# A nanobody against an Acetobacter pasteurianus cupin type-2 domain-containing protein

Target sequence: MVRFSHVDPLELSLGRKVLSCLPTQGAIEIQHDSPDKMHNWHQHTTDETLIIVSGSLTFKWEGNERLCHPGDIVHLPKNIKHTSSAGSDGAVYLIAFQVLDNI

Starting nanobody, numbered sequentially rather than by an antibody scheme: QVQLQESGGGLVQAGGSLRLSCAASGSTFSIFYAGWYRQAPGKEREQVAGILFDGIAAYADSVKGRFTISRDNDTVYLQMNSLKPEDTAVYYCAALGQFSQNKKLLYPYWGQGTQVTVSS

Predicted complex (target, then binder):
């Protein structure tokens, strides 16, 4: 089940949530989507956690839609088809290729 | 390989000021996020300030109004004003950054720490 959580954007700037990903993964992926950038419907074979850092990202899955802002966290299970689009200010977000339990 | 090096620590009287610097070595490394952390004897390490790639900064409540984080390319600064004995700790710089050869990945680096001692 796709799940969403939220941390205060000031907490992102303090870096507790961002840095907590790295001890378990080594490195994490960063995405810079230009304004209105769309990622067509797809799915992944691994669980993912997305952390929105700036801009906005509209996430759609299984007939659902959610607009995400800085501090929002997307918990995306493997094999869930989804699409996303960046807002008019683009989007910057981090991707960990695992579930982050304490976010 | 990137190394973070802190400087600017030392002994200062209460009410005084210090400016810490954290420099990253390596010509292709870009900082996405940096923070200052501190650890006093017998306490857990705590984050006192952080700054994102776009300059957005945040502070722990215990240092708001007294400390200012800033950055200039790959150097990060912590201006510490109105210092109190409670600010005595080893201060660490930490960063998440990327190499120009692979901008999809961020890597964590920590400095070695610099001692700040505030006498009453």
């Amino acid at each position: 089940m796709v799940r969403f959580s939220h941390v205060d954007p000031l907490e992102l700037s303090l870096g507790r949530k961002v840095l907590s990903c790295l001890p378990t993964q080594g490195a994490i992926e960063i995405q810079h989507d230009s304004p209105d950038k769309m990622h067509n419907w797809h799915q992944h074979t691994t669980d993912e956690t997305l952390i929105i850092v700036s801009g906005s990202l509209t996430f759609k899955w299984e007939g659902n839609e959610r607009l995400c802002h800085p501090g929002d966290i997307v918990h995306l299970p493997k094999n869930i088809k989804h699409t996303s689009s960046a807002g008019s200010d683009g989007a910057v977000y981090l991707i960990a290729f695992q579930v982050l339990d304490n976010i | 390989q990137v190394q973070l090096q802190e400087s600017g620590g030392g002994l200062v009287q209460a009410g005084g000021s210090l400016r810490l610097s954290c420099a990253a070595s390596g010509s292709t490394f870009s900082i996405f996020y940096a923070g200052w952390y501190r650890q006093a004897p017998g306490k857990e390490r705590e984050q006192v300030a952080g700054i994102l790639f776009d300059g957005i900064a945040a502070y722990a409540d215990s240092v708001k109004g007294r400390f200012t984080i800033s950055r200039d390319n790959d150097t990060v600064y912590l201006q510490m004003n109105s210092l109190k004995p409670e600010d005595t700790a080893v201060y660490y710089c930490a960063a998440l950054g990327q190499f120009s050869q692979n901008k999809k990945l961020l890597y964590p680096y920590w400095g070695q720490g610099t001692q700040v001692t505030v006498s009453s």

No binder here has been made or tested; all structures and binding effects are computed predictions.

## Binder loops along the target's helix and strand

Step 1 is G50R+L105G. Binder G50 in CDR2 just grazes target S13, and binder L105 in CDR3 packs against target A27 and E29. Predicted effect on affinity: strongly detrimental. The variant has no reliable docked position. Arginine may need room that glycine's site lacks, while L105G removes a side chain and loosens the backbone; either could be responsible.

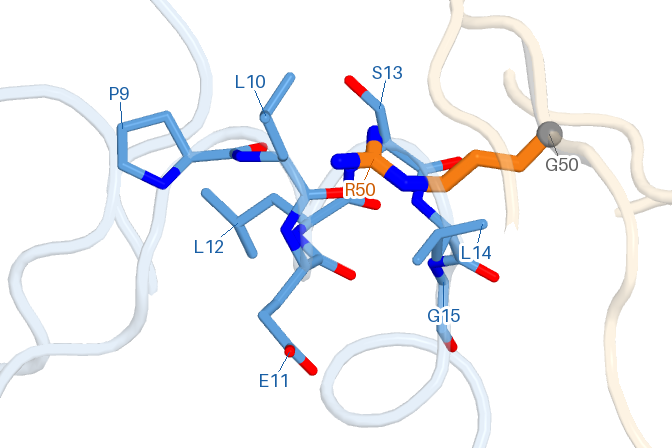
G50R laid onto the earlier pose near target L12 to G15, with the old side chain gray, the new one orange and target residues blue. The close-ups each come from a single predicted structure, whose polar contacts are dashed; some don't hold up in repeat predictions, and the text doesn't count them.

Step 2 is Y33R+L106Y. In CDR1, Y33 hydrogen-bonds to the backbone of target S13 and G15 and packs on them and on L14 and L19. In CDR3, L106 pairs its backbone with target I28 and rests on I30. The combination is predicted to be very unfavorable for binding. No convincing complex forms, plausibly because a charge and a bulky polar ring replace side chains that meet largely hydrophobic surfaces.

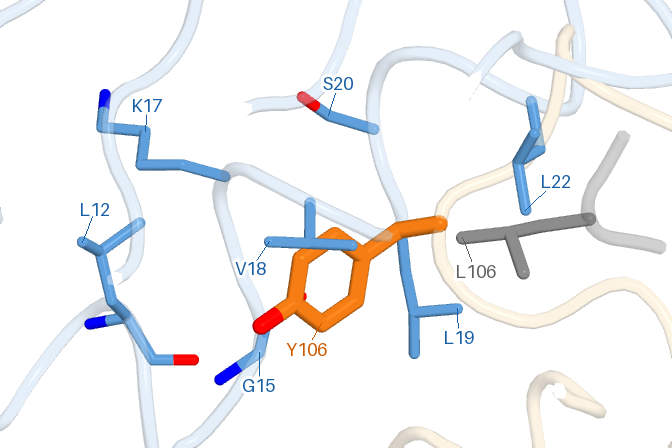
L106Y laid onto the earlier pose, with target V18, L19 and L22.

Step 3 is K103S+K104R, both in CDR3. K103 brushes target I30, while K104 packs and forms a salt bridge with target E29 and pairs its backbone with I30. If these substitutions are made, binding is likely to be comparable. S103 has no steady contact, and R104 keeps the lysine's interactions and adds a hydrogen bond to target Q31. Conserving the charge seems to change little. The starting design remains the running best.

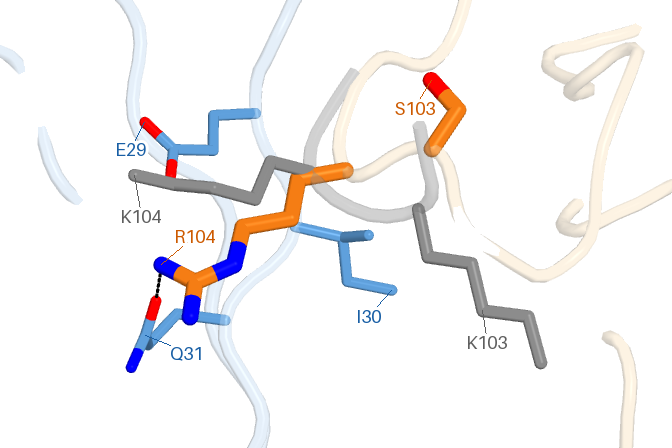
K103S and K104R beside target E29, I30 and Q31.

Step 4 is Y33S+L105V, shrinking the binder's ring over target S13 to G15 and L19, and its leucine on A27 and E29. For this mutant, predicted binding is diminished. Its placement is uncertain. Serine retains a hydroxyl but has neither tyrosine's reach nor its packing surface, a possible explanation that cannot be separated from the valine's effect.

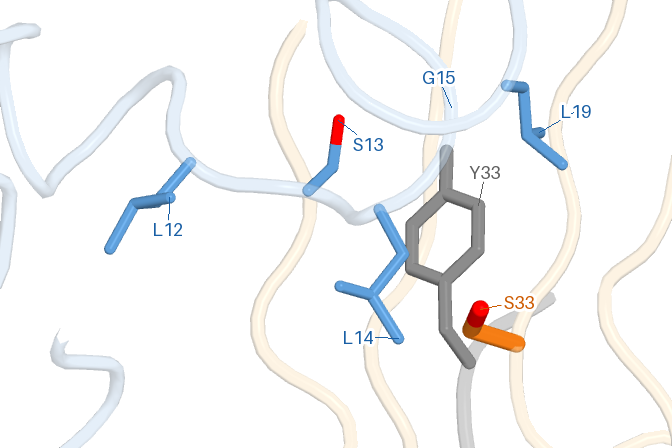
Y33S with target S13, L14, G15 and L19.

## CDR2 and the surrounding hydrophobic surface

Step 5 is G50I+L52F+L96R. G50 and L52 in CDR2 skim target S13, and L52 also grazes target V53. L96 in CDR3 packs on the target's helical L19 and L22. Expected effect on affinity: strongly detrimental. No dependable pose emerges. A charge against those leucines and crowding at binder position 50 are both plausible causes.

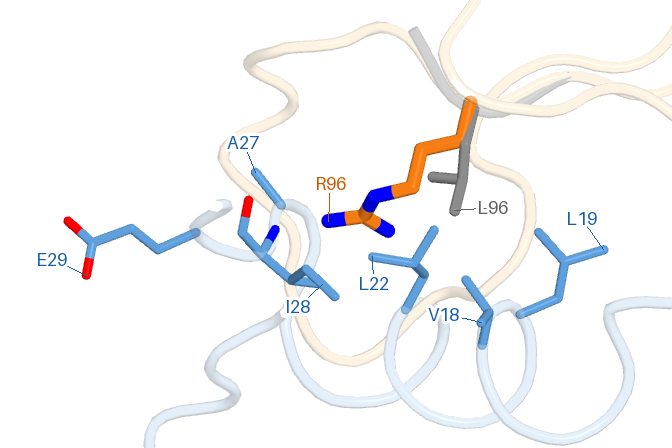
L96R laid onto the earlier pose, with target V18, L19, L22 and I28.

Step 6 is F32Y+I56Q+L106F+Y107I. F32 in CDR1 sits against target I30, V53 and L94, and I56 in CDR2 has no steady partner. In CDR3, L106 meets target I28 and I30, and Y107 meets A27. The set is computed to be unfavorable for binding. The complex is poorly defined. Placing a hydroxyl in the oily patch around binder position 32 may be costly, though the other substitutions could contribute.

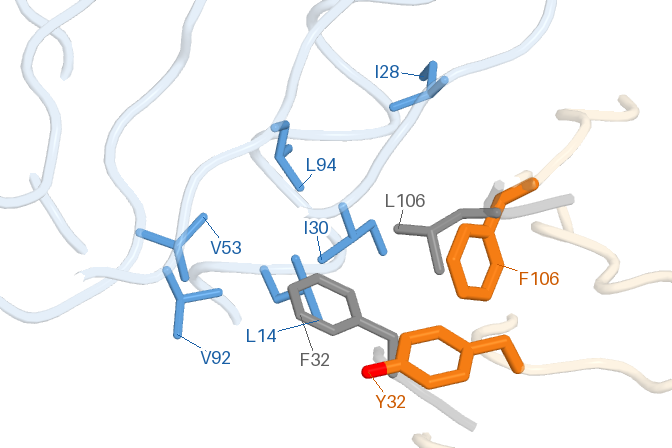
F32Y and L106F with target I28, I30, V53 and L94.

Step 7 is L52F+K104D. Binder L52 has only glancing contact with target S13 and V53, while K104 holds the salt bridge to target E29 and the backbone bond to I30. With these substitutions, binding is likely to be better, and the variant becomes the running best. F52 packs on target L14 and V53; D104 loses the packing and salt bridge but keeps the backbone bond. The larger ring probably fills space that leucine leaves empty, although its effect is not isolated. The salt bridge appears dispensable.

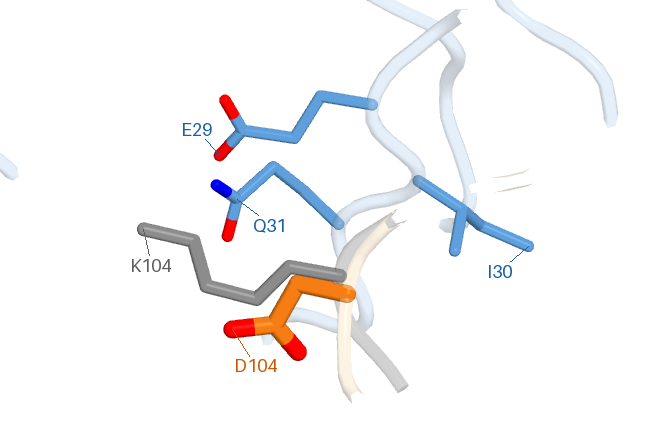
K104D beside target E29, I30 and Q31.

Step 8 is G50W+A58W+L105Y+Y107T. In the running best, G50 grazes target L12, and A58, also in CDR2, packs on E11 and L12. Binder L105 and Y107 both lie on target A27, with L105 also on E29. This mutant's modelled binding is greatly diminished. It finds no credible pose, perhaps because tryptophans cannot fit where such small residues approach the target.

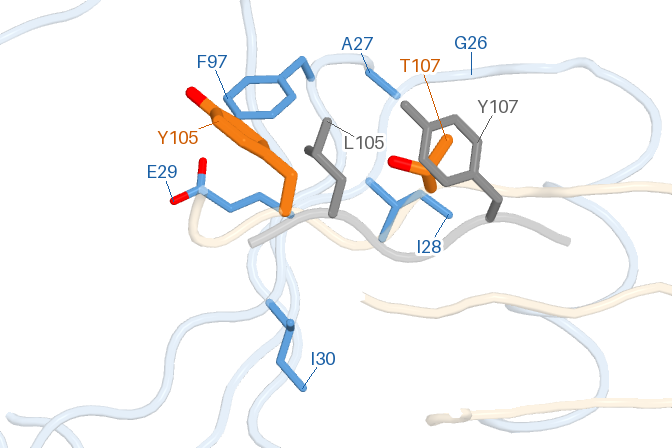
L105Y and Y107T with target A27, I28 and E29.

Step 9 is Y33L+F52L+A58G+G97V. Y33 now packs on target G15 and L19, F52 on L14 and V53, and A58 on E11 and L12; G97 in CDR3 has no steady contact. Predicted effect on affinity: detrimental. L33 keeps its predecessor's partners and adds target V18, but binder L52 loses its packing, G58 only skims target L12, and V97 engages nothing steadily. Thinner CDR2 packing is the likeliest reason, in keeping with step 7.

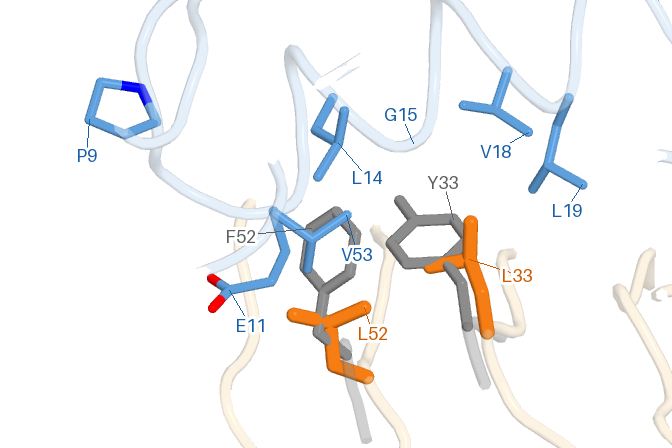
Y33L and F52L with target L14, G15, V18, L19 and V53.

Step 10 is F52E+A58M+L105F, replacing the binder's contacts with target L14 and V53, E11 and L12, and A27 and E29, respectively. The combination is expected to be highly unfavorable for binding. No trustworthy arrangement results. A carboxylate would give up water for little return between leucine and valine, and the other two substitutions add bulk that may not fit.

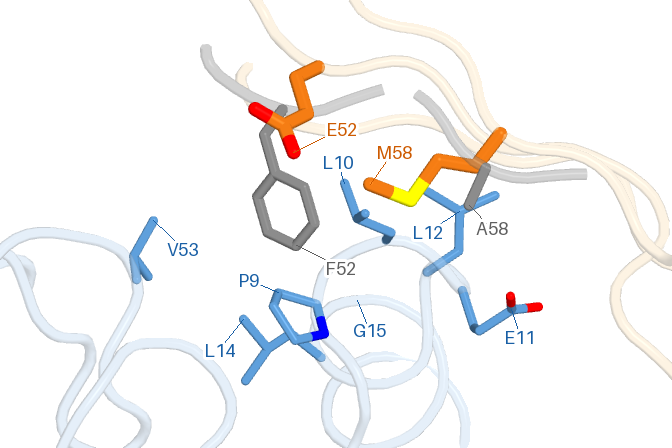
F52E and A58M with target E11, L12, L14 and V53.

## CDR3 and the target strand from I28 to H32

Step 11 is Y33T+L96V+L105N. Y33 covers target G15 and L19, L96 now bridges target L22 and I28, and L105 lies on A27 and E29. If these changes are made, binding is likely to be much poorer. The binder cannot be placed with confidence. The shorter, branched residues at 33 and 96 may no longer reach the target's helix.

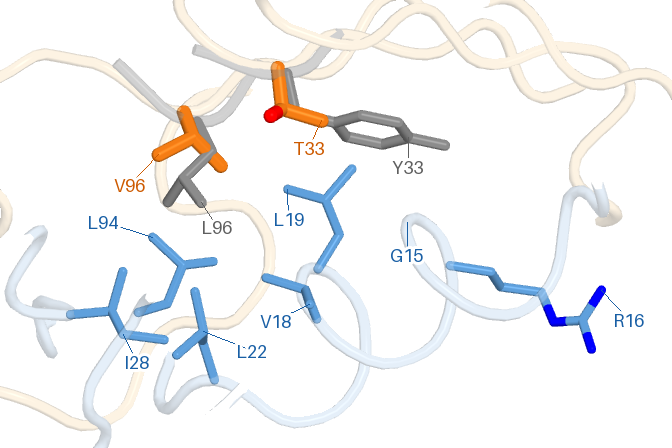
Y33T and L96V laid onto the earlier pose, with target G15, L19, L22 and I28.

Step 12 is A58D+L106M. A58 packs on target E11 and L12, while L106 packs on target I28 and I30 and bonds to the I28 backbone. Predicted binding is diminished in this mutant. D58 only brushes target L12 and R16. M106 keeps the backbone bond and I30 but loses packing on I28, and binder F52 loses target V53. An acid near target E11 may push CDR2 away, and methionine may fit the strand less closely.

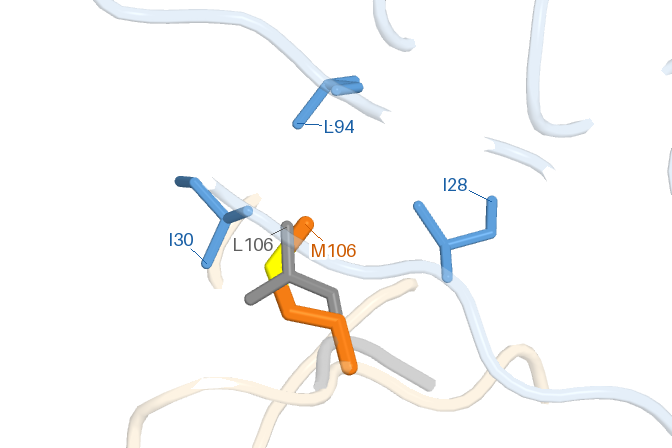
L106M with target I28, I30 and L94.

Step 13 is G50K+Y107W, at the glycine that grazes target L12 and the tyrosine on target A27. Computed effect on affinity: strongly detrimental. There is no settled pose. As in steps 1, 5 and 8, a side chain has been added at binder position 50, suggesting a lack of space, though never as the only change.

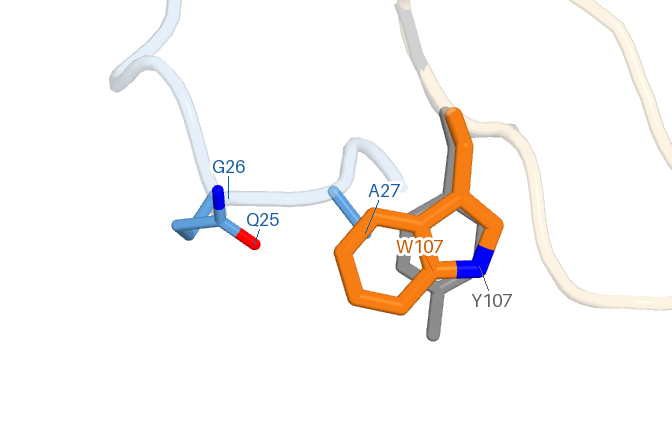
Y107W laid onto the earlier pose, with target Q25, G26 and A27.

## CDR2 and the target surface around V53 and V92

Step 14 is F53W+I56R+G97P. In CDR2, F53 packs on target V92 and I56 skims target P9 and L10; G97 has no steady partner. The set is predicted to be highly favorable for binding and becomes the running best. Binder W53 spreads over target H32, V53, S54 and V92. R56 packs on target V53 and hydrogen-bonds to its backbone, while P97 grazes target I30.

The broader ring and the arginine's reach plausibly secure this patch, and proline may stiffen CDR3, but their shares are unknown. Elsewhere, binder F32 trades target L94 for V18, P108 gains target L19, L96 loses target I28, and D104 loses its backbone bond to I30.

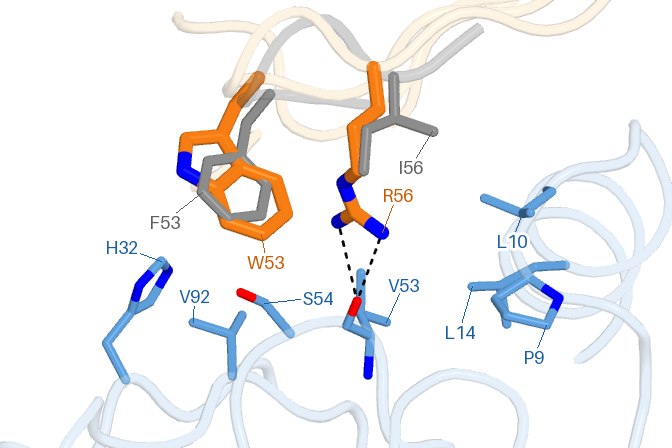
F53W and I56R with target H32, V53, S54 and V92.

Step 15 is G50L+W53V+A58V, all in CDR2. G50 grazes target L12, W53 covers target H32, V53, S54 and V92, and A58 rests on E11 and L12. With these substitutions, binding is likely to be far poorer. The docking is unreliable. Valine cannot span the tryptophan's footprint, and the other changes may crowd target L12.

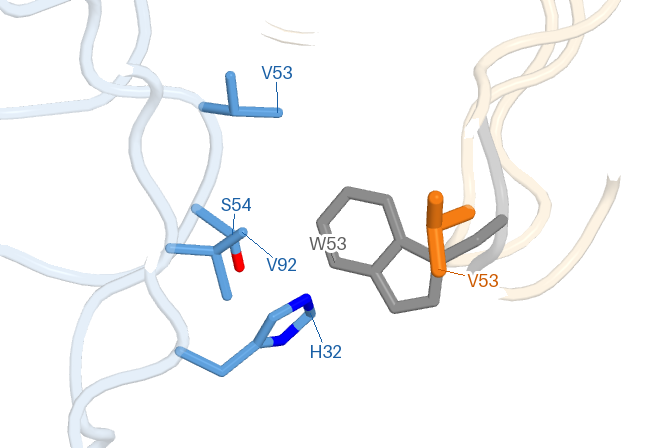
W53V laid onto the earlier pose, with target H32, V53, S54 and V92.

## Framework, CDR3 and the stretch from L19 to I30

Step 16 is A58H+L106Y+Y107H. A58 still meets target E11 and L12, while L106 now lies along target I28 to I30 and Y107 on P23. The mutant's expected binding is sharply diminished. No clear binding mode remains. Rings may be too bulky at binder positions 58 and 106, consistent with the earlier variants there.

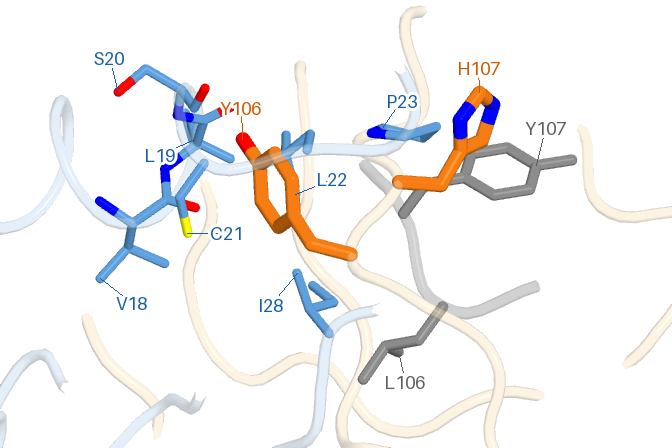
L106Y and Y107H laid onto the earlier pose, with target L19, L22, P23 and I28.

Step 17 is F32V+G50R+L96M+Y107L. F32 packs among target V18, I30, V53 and V92, G50 skims L12, L96 touches I30, and Y107 touches P23. Predicted effect on affinity: strongly detrimental. The model yields no firm pose. Valine probably underfills the hydrophobic patch, but G50R, also present in step 1, is an equally reasonable suspect.

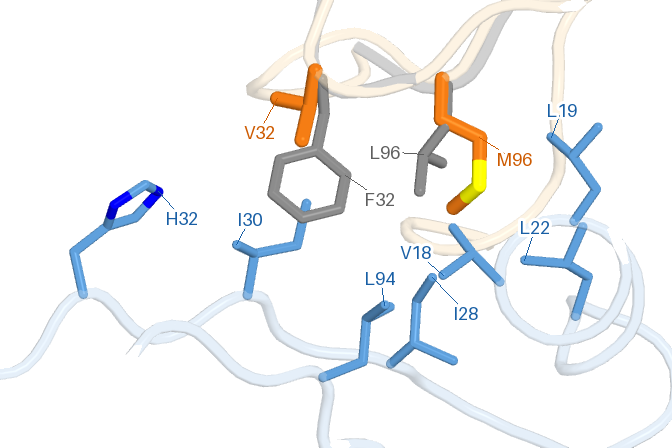
F32V and L96M laid onto the earlier pose, with target V18, L22, I30 and L94.

Step 18 is D104R+L105V, at CDR3 positions that have no steady target contact in the running best. The pair is computed to be neutral for binding and is not carried forward. R104 remains unengaged and V105 merely brushes target G26. Even a charge reversal seems to matter little away from the surface.

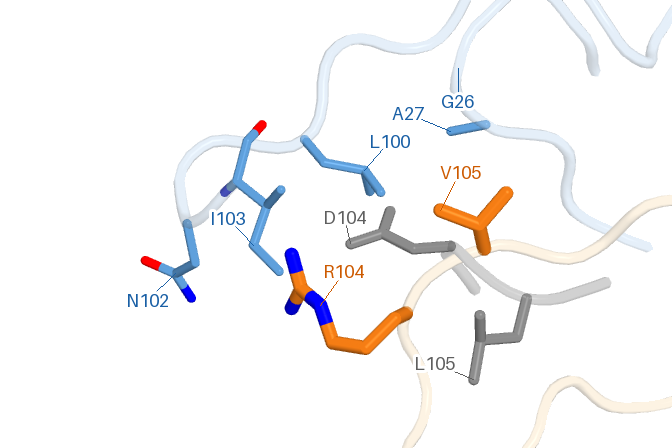
D104R and L105V with target G26 and A27.

Step 19 is Y59F+D104R+L105V+P108N. Y59 in CDR2 grazes target E11 and L12, D104 and L105 lack steady partners, and P108 in CDR3 packs on target L19 and L22. If this set is made, binding is likely to be better, and it becomes the running best. F59 keeps the same light contacts, and R104 skims target A27 to E29 and F97. N108 stays on target L22 and hydrogen-bonds to the L19 backbone. V105 pairs its backbone with target I28 and packs on I28 and I30, packing that binder L106 gives up.

Binder F32 also regains target L94 and Y33 gains V18, while framework D61 comes near the like-charged target E11. Comparison with step 18 points to Y59F, P108N or both, perhaps in concert with the other pair. Replacing proline may let CDR3 shift along the target strand.

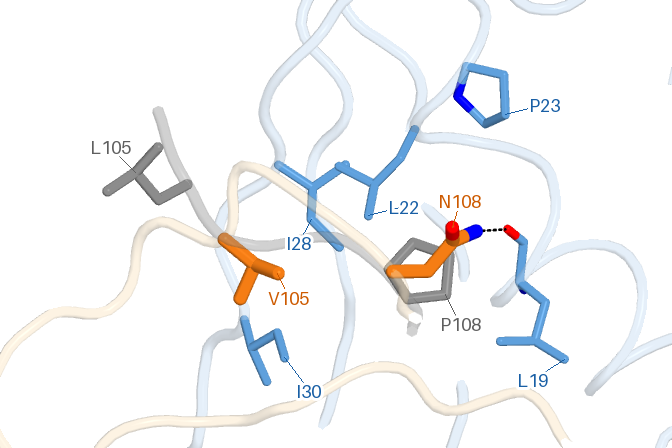
L105V and P108N with target L19, L22, I28 and I30.

## The complex and the target's preferences

The best design overall comes from step 19. Relative to the start it carries L52F+F53W+I56R+Y59F+G97P+K104R+L105V+P108N, with a confidently modelled interface and much stronger predicted binding.

Final sequence: QVQLQESGGGLVQAGGSLRLSCAASGSTFSIFYAGWYRQAPGKEREQVAGIFWDGRAAFADSVKGRFTISRDNDTVYLQMNSLKPEDTAVYYCAALPQFSQNKRVLYNYWGQGTQVTVSS

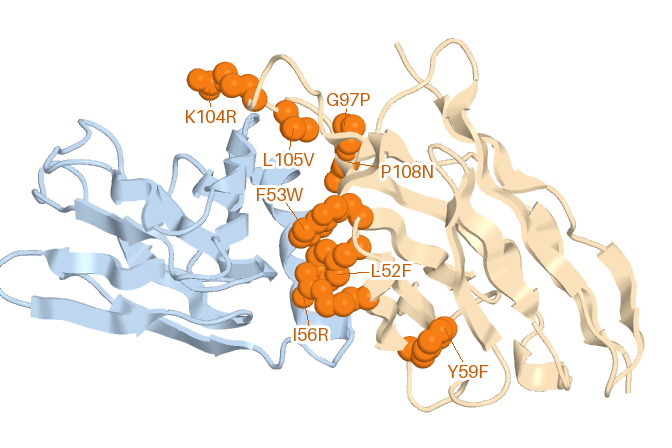
The whole final complex, with the target pale blue, the binder pale orange and side chains that differ from the start as orange spheres.

The predictions favor aromatic coverage of the target's hydrophobic surface. Binder F32 meets target V18, I30, V53, V92 and L94; F52 meets L14, G15, V18 and V53; and W53 reaches H32, V53, S54 and V92. Binder Y33 and framework Y37 cover target L19, and leucine at binder position 96 bridges target L22 and I28.

Around this core, the models favor hydrogen bonds to the target's backbone: binder R56 to V53, N108 to L19, and the main chains of K103 and V105 to I30 and I28. Binder K103 and Q98 also bond to target Q31 and H32, respectively, and framework K64 forms a salt bridge with target E11. Charge at binder position 104 seems to matter little.

The predictions also favor keeping binder G50 and A58 beside target L12, and keeping L106 and Y107. They argue against smaller or charged residues at binder positions 32, 33, 52, 53 and 96, and against added bulk at 50, 58 and 106. Because every step combines substitutions, each of these preferences is an inference from shared patterns.